Substitutions in a nanobody directed at ribosomal protein uS11c

The target was small ribosomal subunit protein uS11c from Gnetum parvifolium.

Target sequence: MALTKPKKIPRYRRNKPEIRKVDKGIIHIRASFNNTIITVTNVLGCVISWSSAGACGFKGPKKGSAFAAQKATENVIRMVVINRATVLITGCGKGRDAALRVIHQNYIPIHAVLDVTPTPHNGCRPPVKRRI

Starting nanobody, numbered sequentially along the chain: EVQLVESGGGVVQPGGSLRLSCAASGFTISDSDTYWYRQAAGIERELIAAISSDGNTGYVDSVKGRFTISRDNSENTMYLQMNSLRAEDTGLYYCARLLNPDAPYPPGSSPASWGQGTLVTVSS

The two are predicted to dock like this:
Amino acid sequence: MALTKPKKIPRYRRNKPEIRKVDKGIIHIRASFNNTIITVTNVLGCVISWSSAGACGFKGPKKGSAFAAQKATENVIRMVVINRATVLITGCGKGRDAALRVIHQNYIPIHAVLDVTPTPHNGCRPPVKRRI
Amino acid sequence: EVQLVESGGGVVQPGGSLRLSCAASGFTISDSDTYWYRQAAGIERELIAAISSDGNTGYVDSVKGRFTISRDNSENTMYLQMNSLRAEDTGLYYCARLLNPDAPYPPGSSPASWGQGTLVTVSS
């Protein structure tokens, strides 16, 4: 006996967040000196969830802090279930390691990490100063 | 509008080399983060290489040391130099611009721009 696909059951109107599921996703960590932005997409680039230090209510210099990055990452990850993640890291801000720690602490299986700024010879460069 | 066109795929023996090109139009390639993906038969696309707007590069471990991403801003073109090719490198290779790095995107949006793919076959 073949099972039929269940029909979509209408939900009651309740203020209940829906968790989005993605089998393979990309966690984009953009950690600048002044901000951290976390975005989860599927492999085709469709955005599933995002947050930032600003979206979490941090202002000014605190948007670049490790704590702000931790909160932004927690907010994003709370809204998704990811079976396999590729982590893409851009930038040298304090938030990059904090975001990675949150991902590990939530037991998200990481298939690969691309760190766009990461070699001992090509590590994070200080901002260019405006004086000659 | 935004277009990305891959070229340079072909058939090569193990240990060989290929250079893929990704010609961009509708945006300035140096103003975006751009990416190479590959898709083997029966598998979803996987991100393998990235180049940031600042020119910094990153690779997954399976291609690190063998593949080099680069770009020519005067030609608005990104490249993937693939050396020491292996059978597991066989697949469709796509270039992409995934996200504007400075813009938030609401859930359900799809800001990615993709090329059509170019086929690389590594056969022994």

Binding was never measured, and all the structures and effects described here came from computational prediction.

1. Changing glycine 108 to isoleucine in CDR3 was predicted to weaken binding severely relative to the starting nanobody, which served as the first reference. Gly108 had formed a backbone-to-backbone hydrogen bond with Val47, in a strand of the target. The mutant could not be placed reliably on the target, so its contacts were unknown. Glycine allows close approach and unusual backbone angles, and a bulky, beta-branched residue may have prevented the loop from lying against the strand. Gly108 was retained.

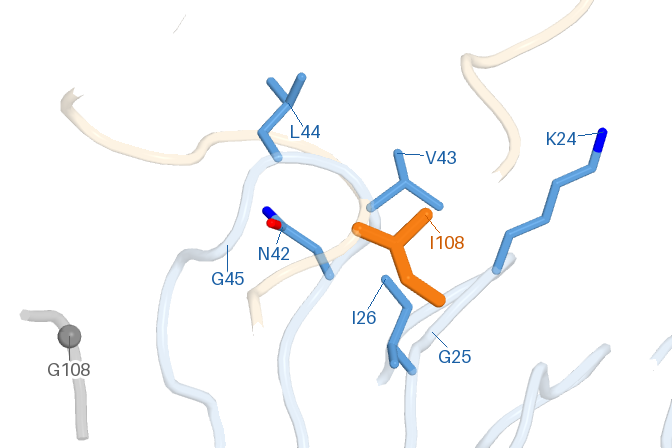
Glycine 108 to isoleucine, with the mutant laid onto the reference pose near target Ile26 and Asn42 to Gly45; the old residue is gray, the new one orange and the target residues blue. Throughout, dashed lines are the polar contacts of just the one model drawn; the text follows the consensus of the predictions, so the two can differ.

2. The substitution of serine 110 to glycine, also in CDR3, was predicted to be neutral. Ser110 had only grazed target Leu44, Gly45 and Cys46, and glycine kept just a faint contact with Gly45. Nanobody Glu44 and Pro111 also lost their packing against target Val43 and Val47, respectively. The serine hydroxyl apparently contributed little, and the reference was unchanged.

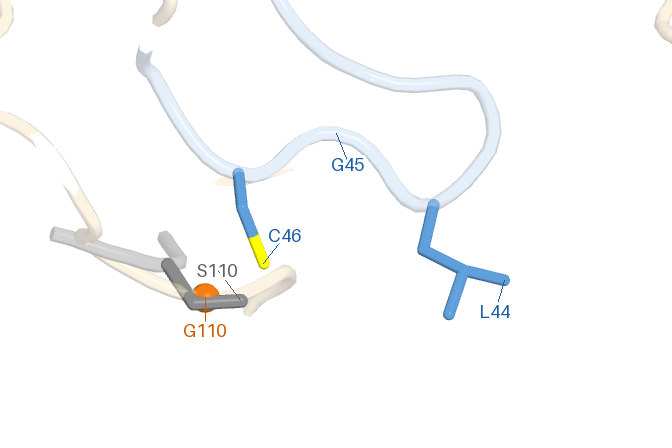
Serine 110 to glycine, beside target Leu44, Gly45 and Cys46.

3. A mutant carrying alanine 112 to tyrosine in CDR3 was expected to be a stronger binder. The alanine methyl group had scarcely reached target Leu44 and Gly45, whereas the tyrosine rested against His28 and Gly45. A glycine in a target strand leaves the backbone exposed, and the larger side chain probably helped by covering this surface. The mutant became the reference.

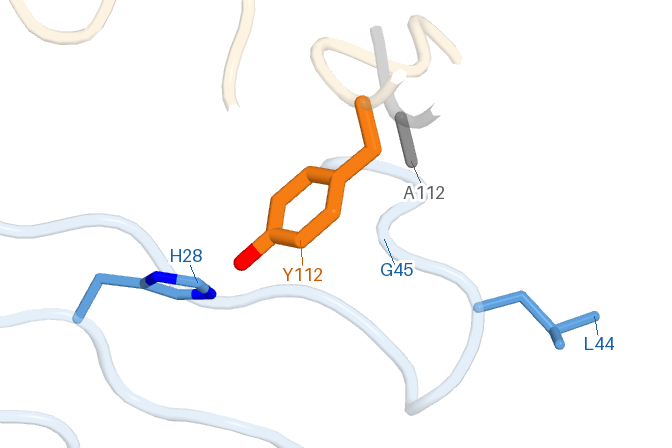
Alanine 112 to tyrosine, with target His28, Leu44 and Gly45.

4. Together, aspartate 33 to valine in CDR1 and proline 111 to glutamine in CDR3 were predicted to impair binding. Asp33 had formed a salt bridge with target Arg30, but valine found no lasting contact. Gln111 exchanged the proline's packing on target Val47 for packing and a backbone hydrogen bond with Gly45. Elsewhere, nanobody Tyr112 gained contact with target Leu44, while framework Tyr37 and Leu47 lost contact with target Ile26 and Leu88. Loss of the salt bridge was a plausible cause, although the two substitutions could not be judged separately. Neither was kept.

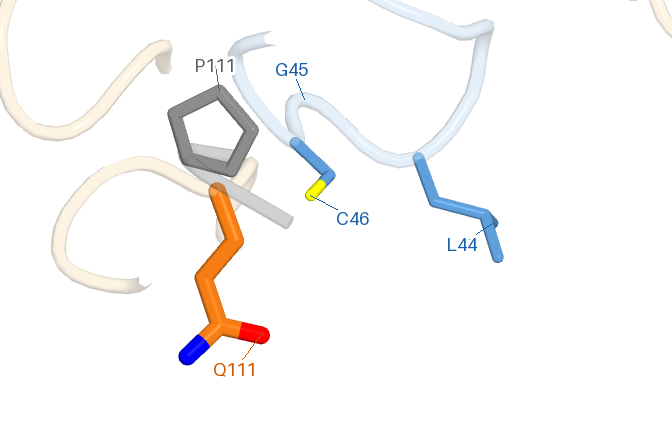
Proline 111 to glutamine, with the reference laid onto the mutant pose near target Leu44, Gly45 and Cys46.

5. Binding was predicted to be essentially unchanged by asparagine 56 to tyrosine in CDR2. Both side chains lay against Val116, Thr117 and Pro118 in a target loop. The aromatic ring reached no new partner, which suggested that this site had room for extra bulk but offered little in return. The reference kept Asn56.

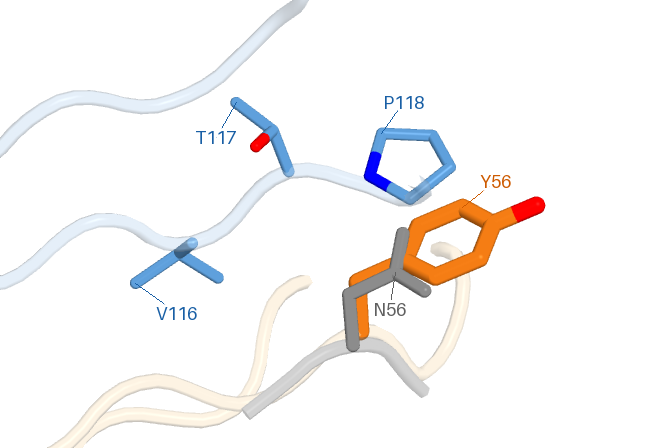
Asparagine 56 to tyrosine, alongside target Val116, Thr117 and Pro118.

6. The single substitution aspartate 33 to asparagine was predicted to be strongly deleterious. The salt bridge to target Arg30 disappeared, leaving Asn33 with only a glancing contact to target Thr90, and nanobody Pro107 lost its packing against target Ile48. Asparagine is almost the same size and shape as aspartate but is uncharged, so the comparison pointed to the negative charge as the important property at this CDR1 position. The mutant was set aside.

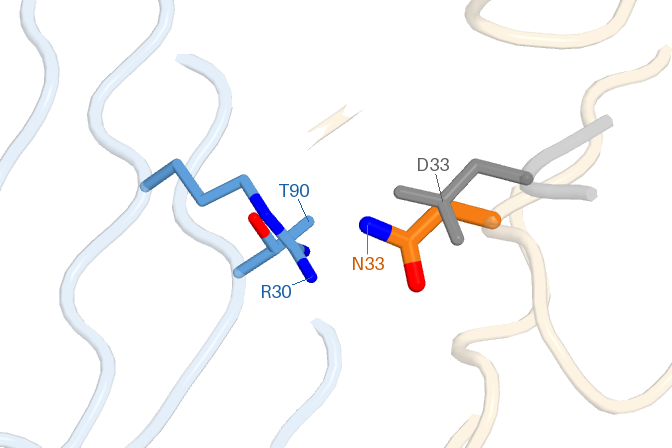
Aspartate 33 to asparagine, with target Arg30 and Thr90.

7. With tyrosine 112 to leucine, the nanobody was expected to bind about as well as the reference. Leucine preserved the packing against target Gly45 but not the contact with His28. Taken with mutant 3, this implied that neither an aromatic ring nor the His28 contact was essential here. A side chain large enough to cover Gly45 seemed sufficient. Tyr112 stayed in the reference.

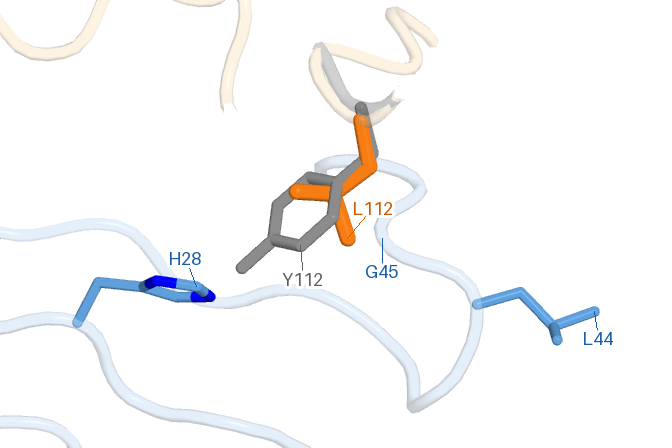
Tyrosine 112 to leucine, near target His28, Leu44 and Gly45.

8. In CDR2, tyrosine 59 to serine was predicted to be neutral. Tyrosine and serine alike made only marginal contact with target Val113 and Leu114, although nanobody Ala50 gained packing against Leu114 in the mutant. That so large a ring could be removed at no evident cost suggested that it bore little of the interface. The substitution was not carried forward.

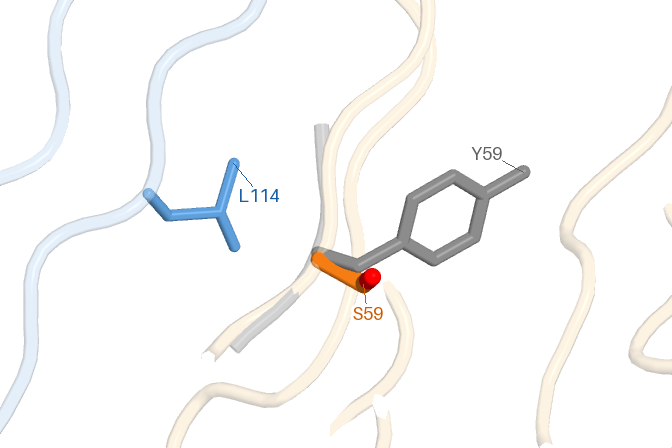
Tyrosine 59 to serine, next to target Leu114.

9. Changing serine 110 to asparagine was predicted to strengthen binding. Where serine had merely brushed the target, Asn110 formed a hydrogen bond to the backbone of Leu44 and packed against Gly45 and Cys46. The longer amide side chain probably bridged a gap that serine could not, which would also explain why glycine had been no worse than serine. This mutant, carrying both Asn110 and Tyr112, became the reference.

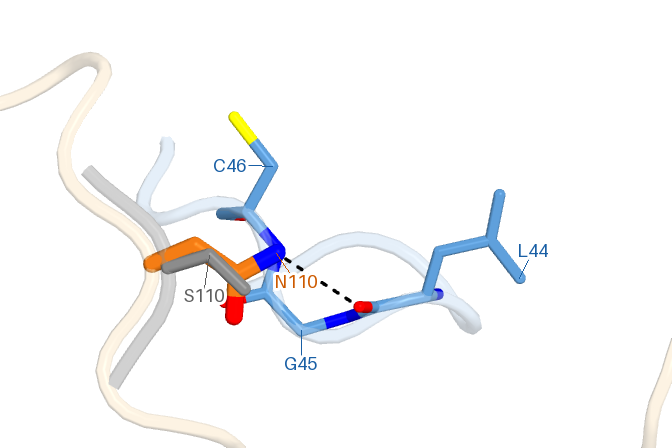
Serine 110 to asparagine, with target Leu44, Gly45 and Cys46.

10. The CDR2 mutant glycine 58 to arginine was expected to be a much weaker binder. Gly58 had been in slight contact with target Leu114, Asp115 and Val116. No dependable arrangement of the mutant complex emerged, so any explanation was tentative. Arginine might in principle have paired with Asp115, but there may have been too little room for a long, charged side chain so near the target strand. Glycine was retained.

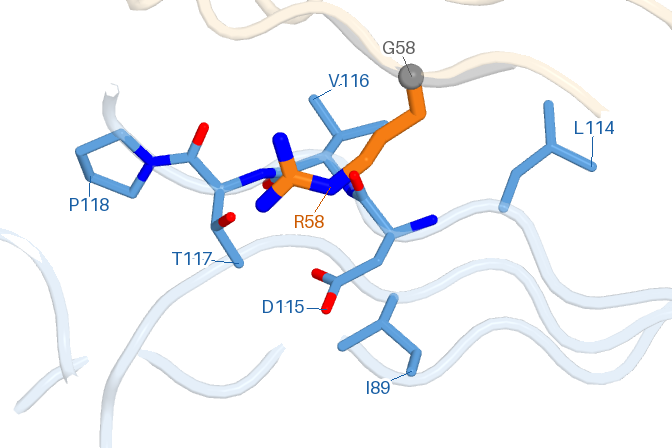
Glycine 58 to arginine, with the mutant laid onto the reference pose near target Ile89 and Leu114 to Pro118.

11. Combining asparagine 56 to glycine with asparagine 110 to serine was predicted to weaken binding. Gly56 kept only a trace of the packing against target Val116, Thr117 and Pro118, and Ser110 gave up the hydrogen bond to target Leu44 and the close fit to Gly45 and Cys46. Nanobody Ser52 gained contact with target Val116, while framework Leu47 lost contact with target Leu88. Reversing the substitution in mutant 9 could have accounted for the decline by itself, so the cost of Gly56 remained uncertain. Both asparagines were kept.

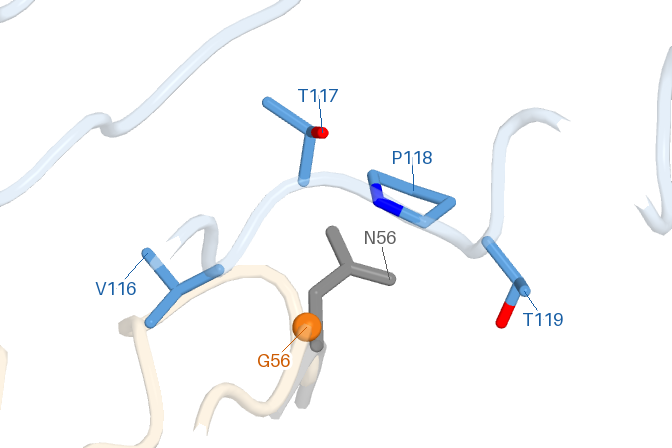
Asparagine 56 to glycine, beside target Val116, Thr117, Pro118 and Thr119.

12. Aspartate 102 to threonine, in CDR3, was predicted to be deleterious. Asp102 had packed against target Ile37, which threonine hardly reached. Nanobody Pro101 traded its packing on target Arg30 for a backbone hydrogen bond to that residue, and nanobody Tyr105 gained a backbone hydrogen bond to target Trp50. These mixed changes did not fully explain the outcome. Removing a negative charge near Arg30, or introducing a branched residue into the loop, may have contributed. The reference kept Asp102.

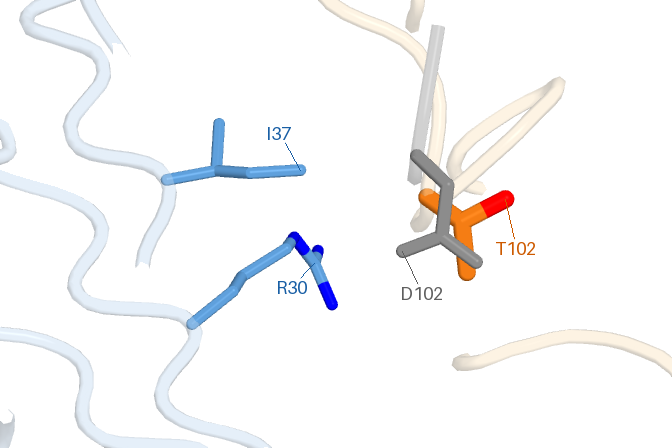
Aspartate 102 to threonine, with target Arg30 and Ile37.

13. The substitution of aspartate 33 to tyrosine was predicted to impair binding greatly. Tyr33 replaced the salt bridge with a hydrogen bond to target Arg30 and packed against target Thr90 and Val116, and nanobody Ser52 also came against Val116. The added contacts evidently did not make up for the lost charge pair. Valine, asparagine and tyrosine had each appeared here in a mutant expected to bind more weakly, consistent with a need for the carboxylate. Asp33 was again retained.

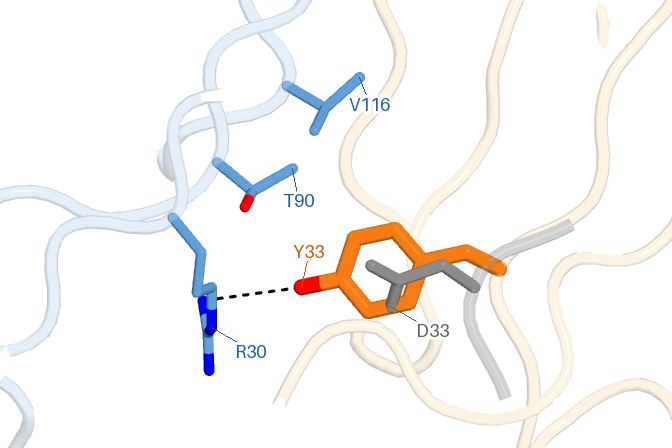
Aspartate 33 to tyrosine, among target Arg30, Thr90 and Val116.

14. A nanobody with proline 106 to alanine in CDR3 was expected to be a weaker binder. Both residues only skimmed target Val47, and the one change elsewhere was a new hydrogen bond from the backbone of nanobody Pro101 to target Arg30. The contacts therefore did not explain the result. Proline restricts backbone rotation and may have helped hold the loop in its bound shape. The reference was unchanged.

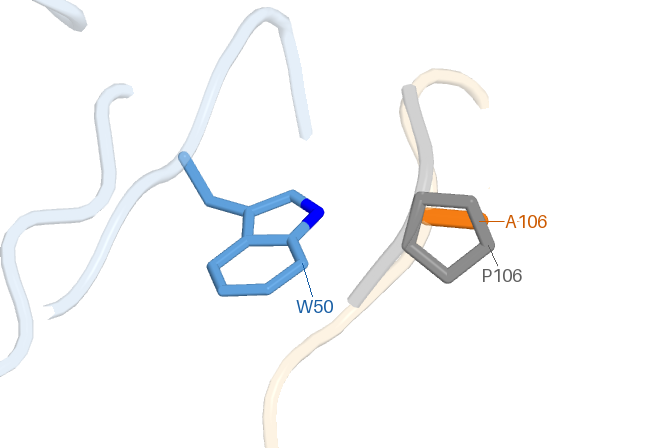
Proline 106 to alanine, shown with target Trp50.

15. Made together, tyrosine 59 to valine in CDR2 and proline 111 to isoleucine in CDR3 were predicted to improve binding. Val59 remained peripheral, with slight contact to target Leu114. Pro111 had rested on target Val47, whereas Ile111 packed against His28, Thr41 and Gly45 and formed a backbone-to-backbone hydrogen bond with Gly45. Nanobody Ala50 gained packing on target Leu114, and nanobody Asn110 lost its packing on target Cys46. Proline lacks a backbone NH, and both of its replacements, glutamine and isoleucine, made the bond to Gly45. These contacts, and the neutral result for Ser59, made Ile111 the likelier source of the gain, but neither substitution was tested alone. Both entered the reference.

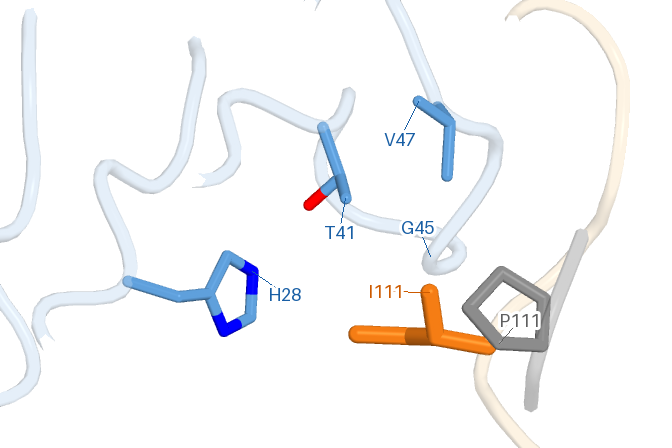
Proline 111 to isoleucine, with target His28, Thr41, Gly45 and Val47.

16. Leucine 98 to histidine, near the start of CDR3, was predicted to have little effect on binding. Leu98 had lain against target Arg30, while histidine made no persistent contact with the target. This packing thus seemed dispensable, unlike the salt bridge to the same arginine. The reference kept Leu98.

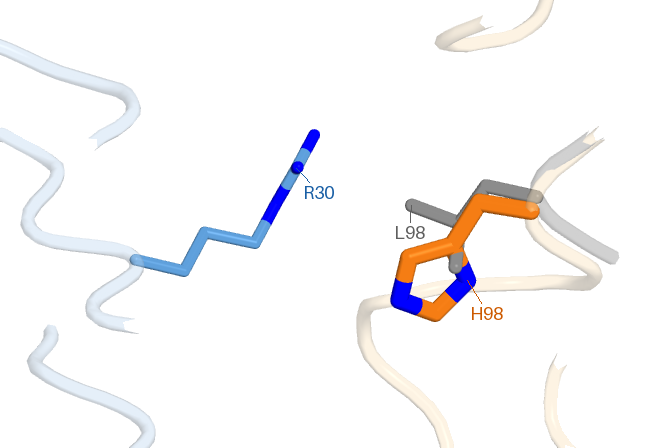
Leucine 98 to histidine, near target Arg30.

The best design overall was mutant 15, which was expected to be a much stronger binder than the starting nanobody and whose interface was modelled with confidence. It carried tyrosine 59 to valine, serine 110 to asparagine, proline 111 to isoleucine and alanine 112 to tyrosine.

Its sequence was: EVQLVESGGGVVQPGGSLRLSCAASGFTISDSDTYWYRQAAGIERELIAAISSDGNTGVVDSVKGRFTISRDNSENTMYLQMNSLRAEDTGLYYCARLLNPDAPYPPGSNIYSWGQGTLVTVSS

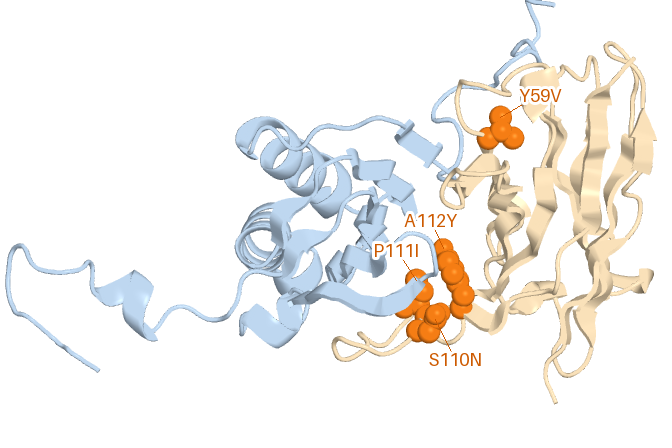
The whole final complex, with the target pale blue, the nanobody pale orange and the side chains that differ from the start as orange spheres.

The predictions favored a binder whose CDR3 ran closely along target residues Leu44 to Val47. In the best design, nanobody Gly108 and Ser109 paired with the backbone of target Val47, Ile111 paired with that of target Gly45, and Asn110 and framework Trp114 hydrogen-bonded to that of target Leu44. The preferred nanobody residues were glycine at 108, an amide able to reach the target backbone at 110, and a large side chain such as tyrosine or leucine at 112. Hydrophobic isoleucine at 111 was also favored, at least in combination with Val59.

The other clear preference was for a negatively charged aspartate at nanobody position 33, opposite target Arg30. Around these anchors lay largely hydrophobic contacts that were never varied: nanobody Tyr35, Tyr37 and Leu47 covered target Ile26, Leu88 and Leu114, while nanobody Pro104 and Tyr105 met target Trp50 and Val47. The nanobody tolerated tyrosine at 56, serine at 59 and histidine at 98. The predictions argued against removing the charge at 33, putting bulky residues in place of Gly58 or Gly108, and replacing Asp102 or Pro106, even though the direct contacts of those last two looked modest.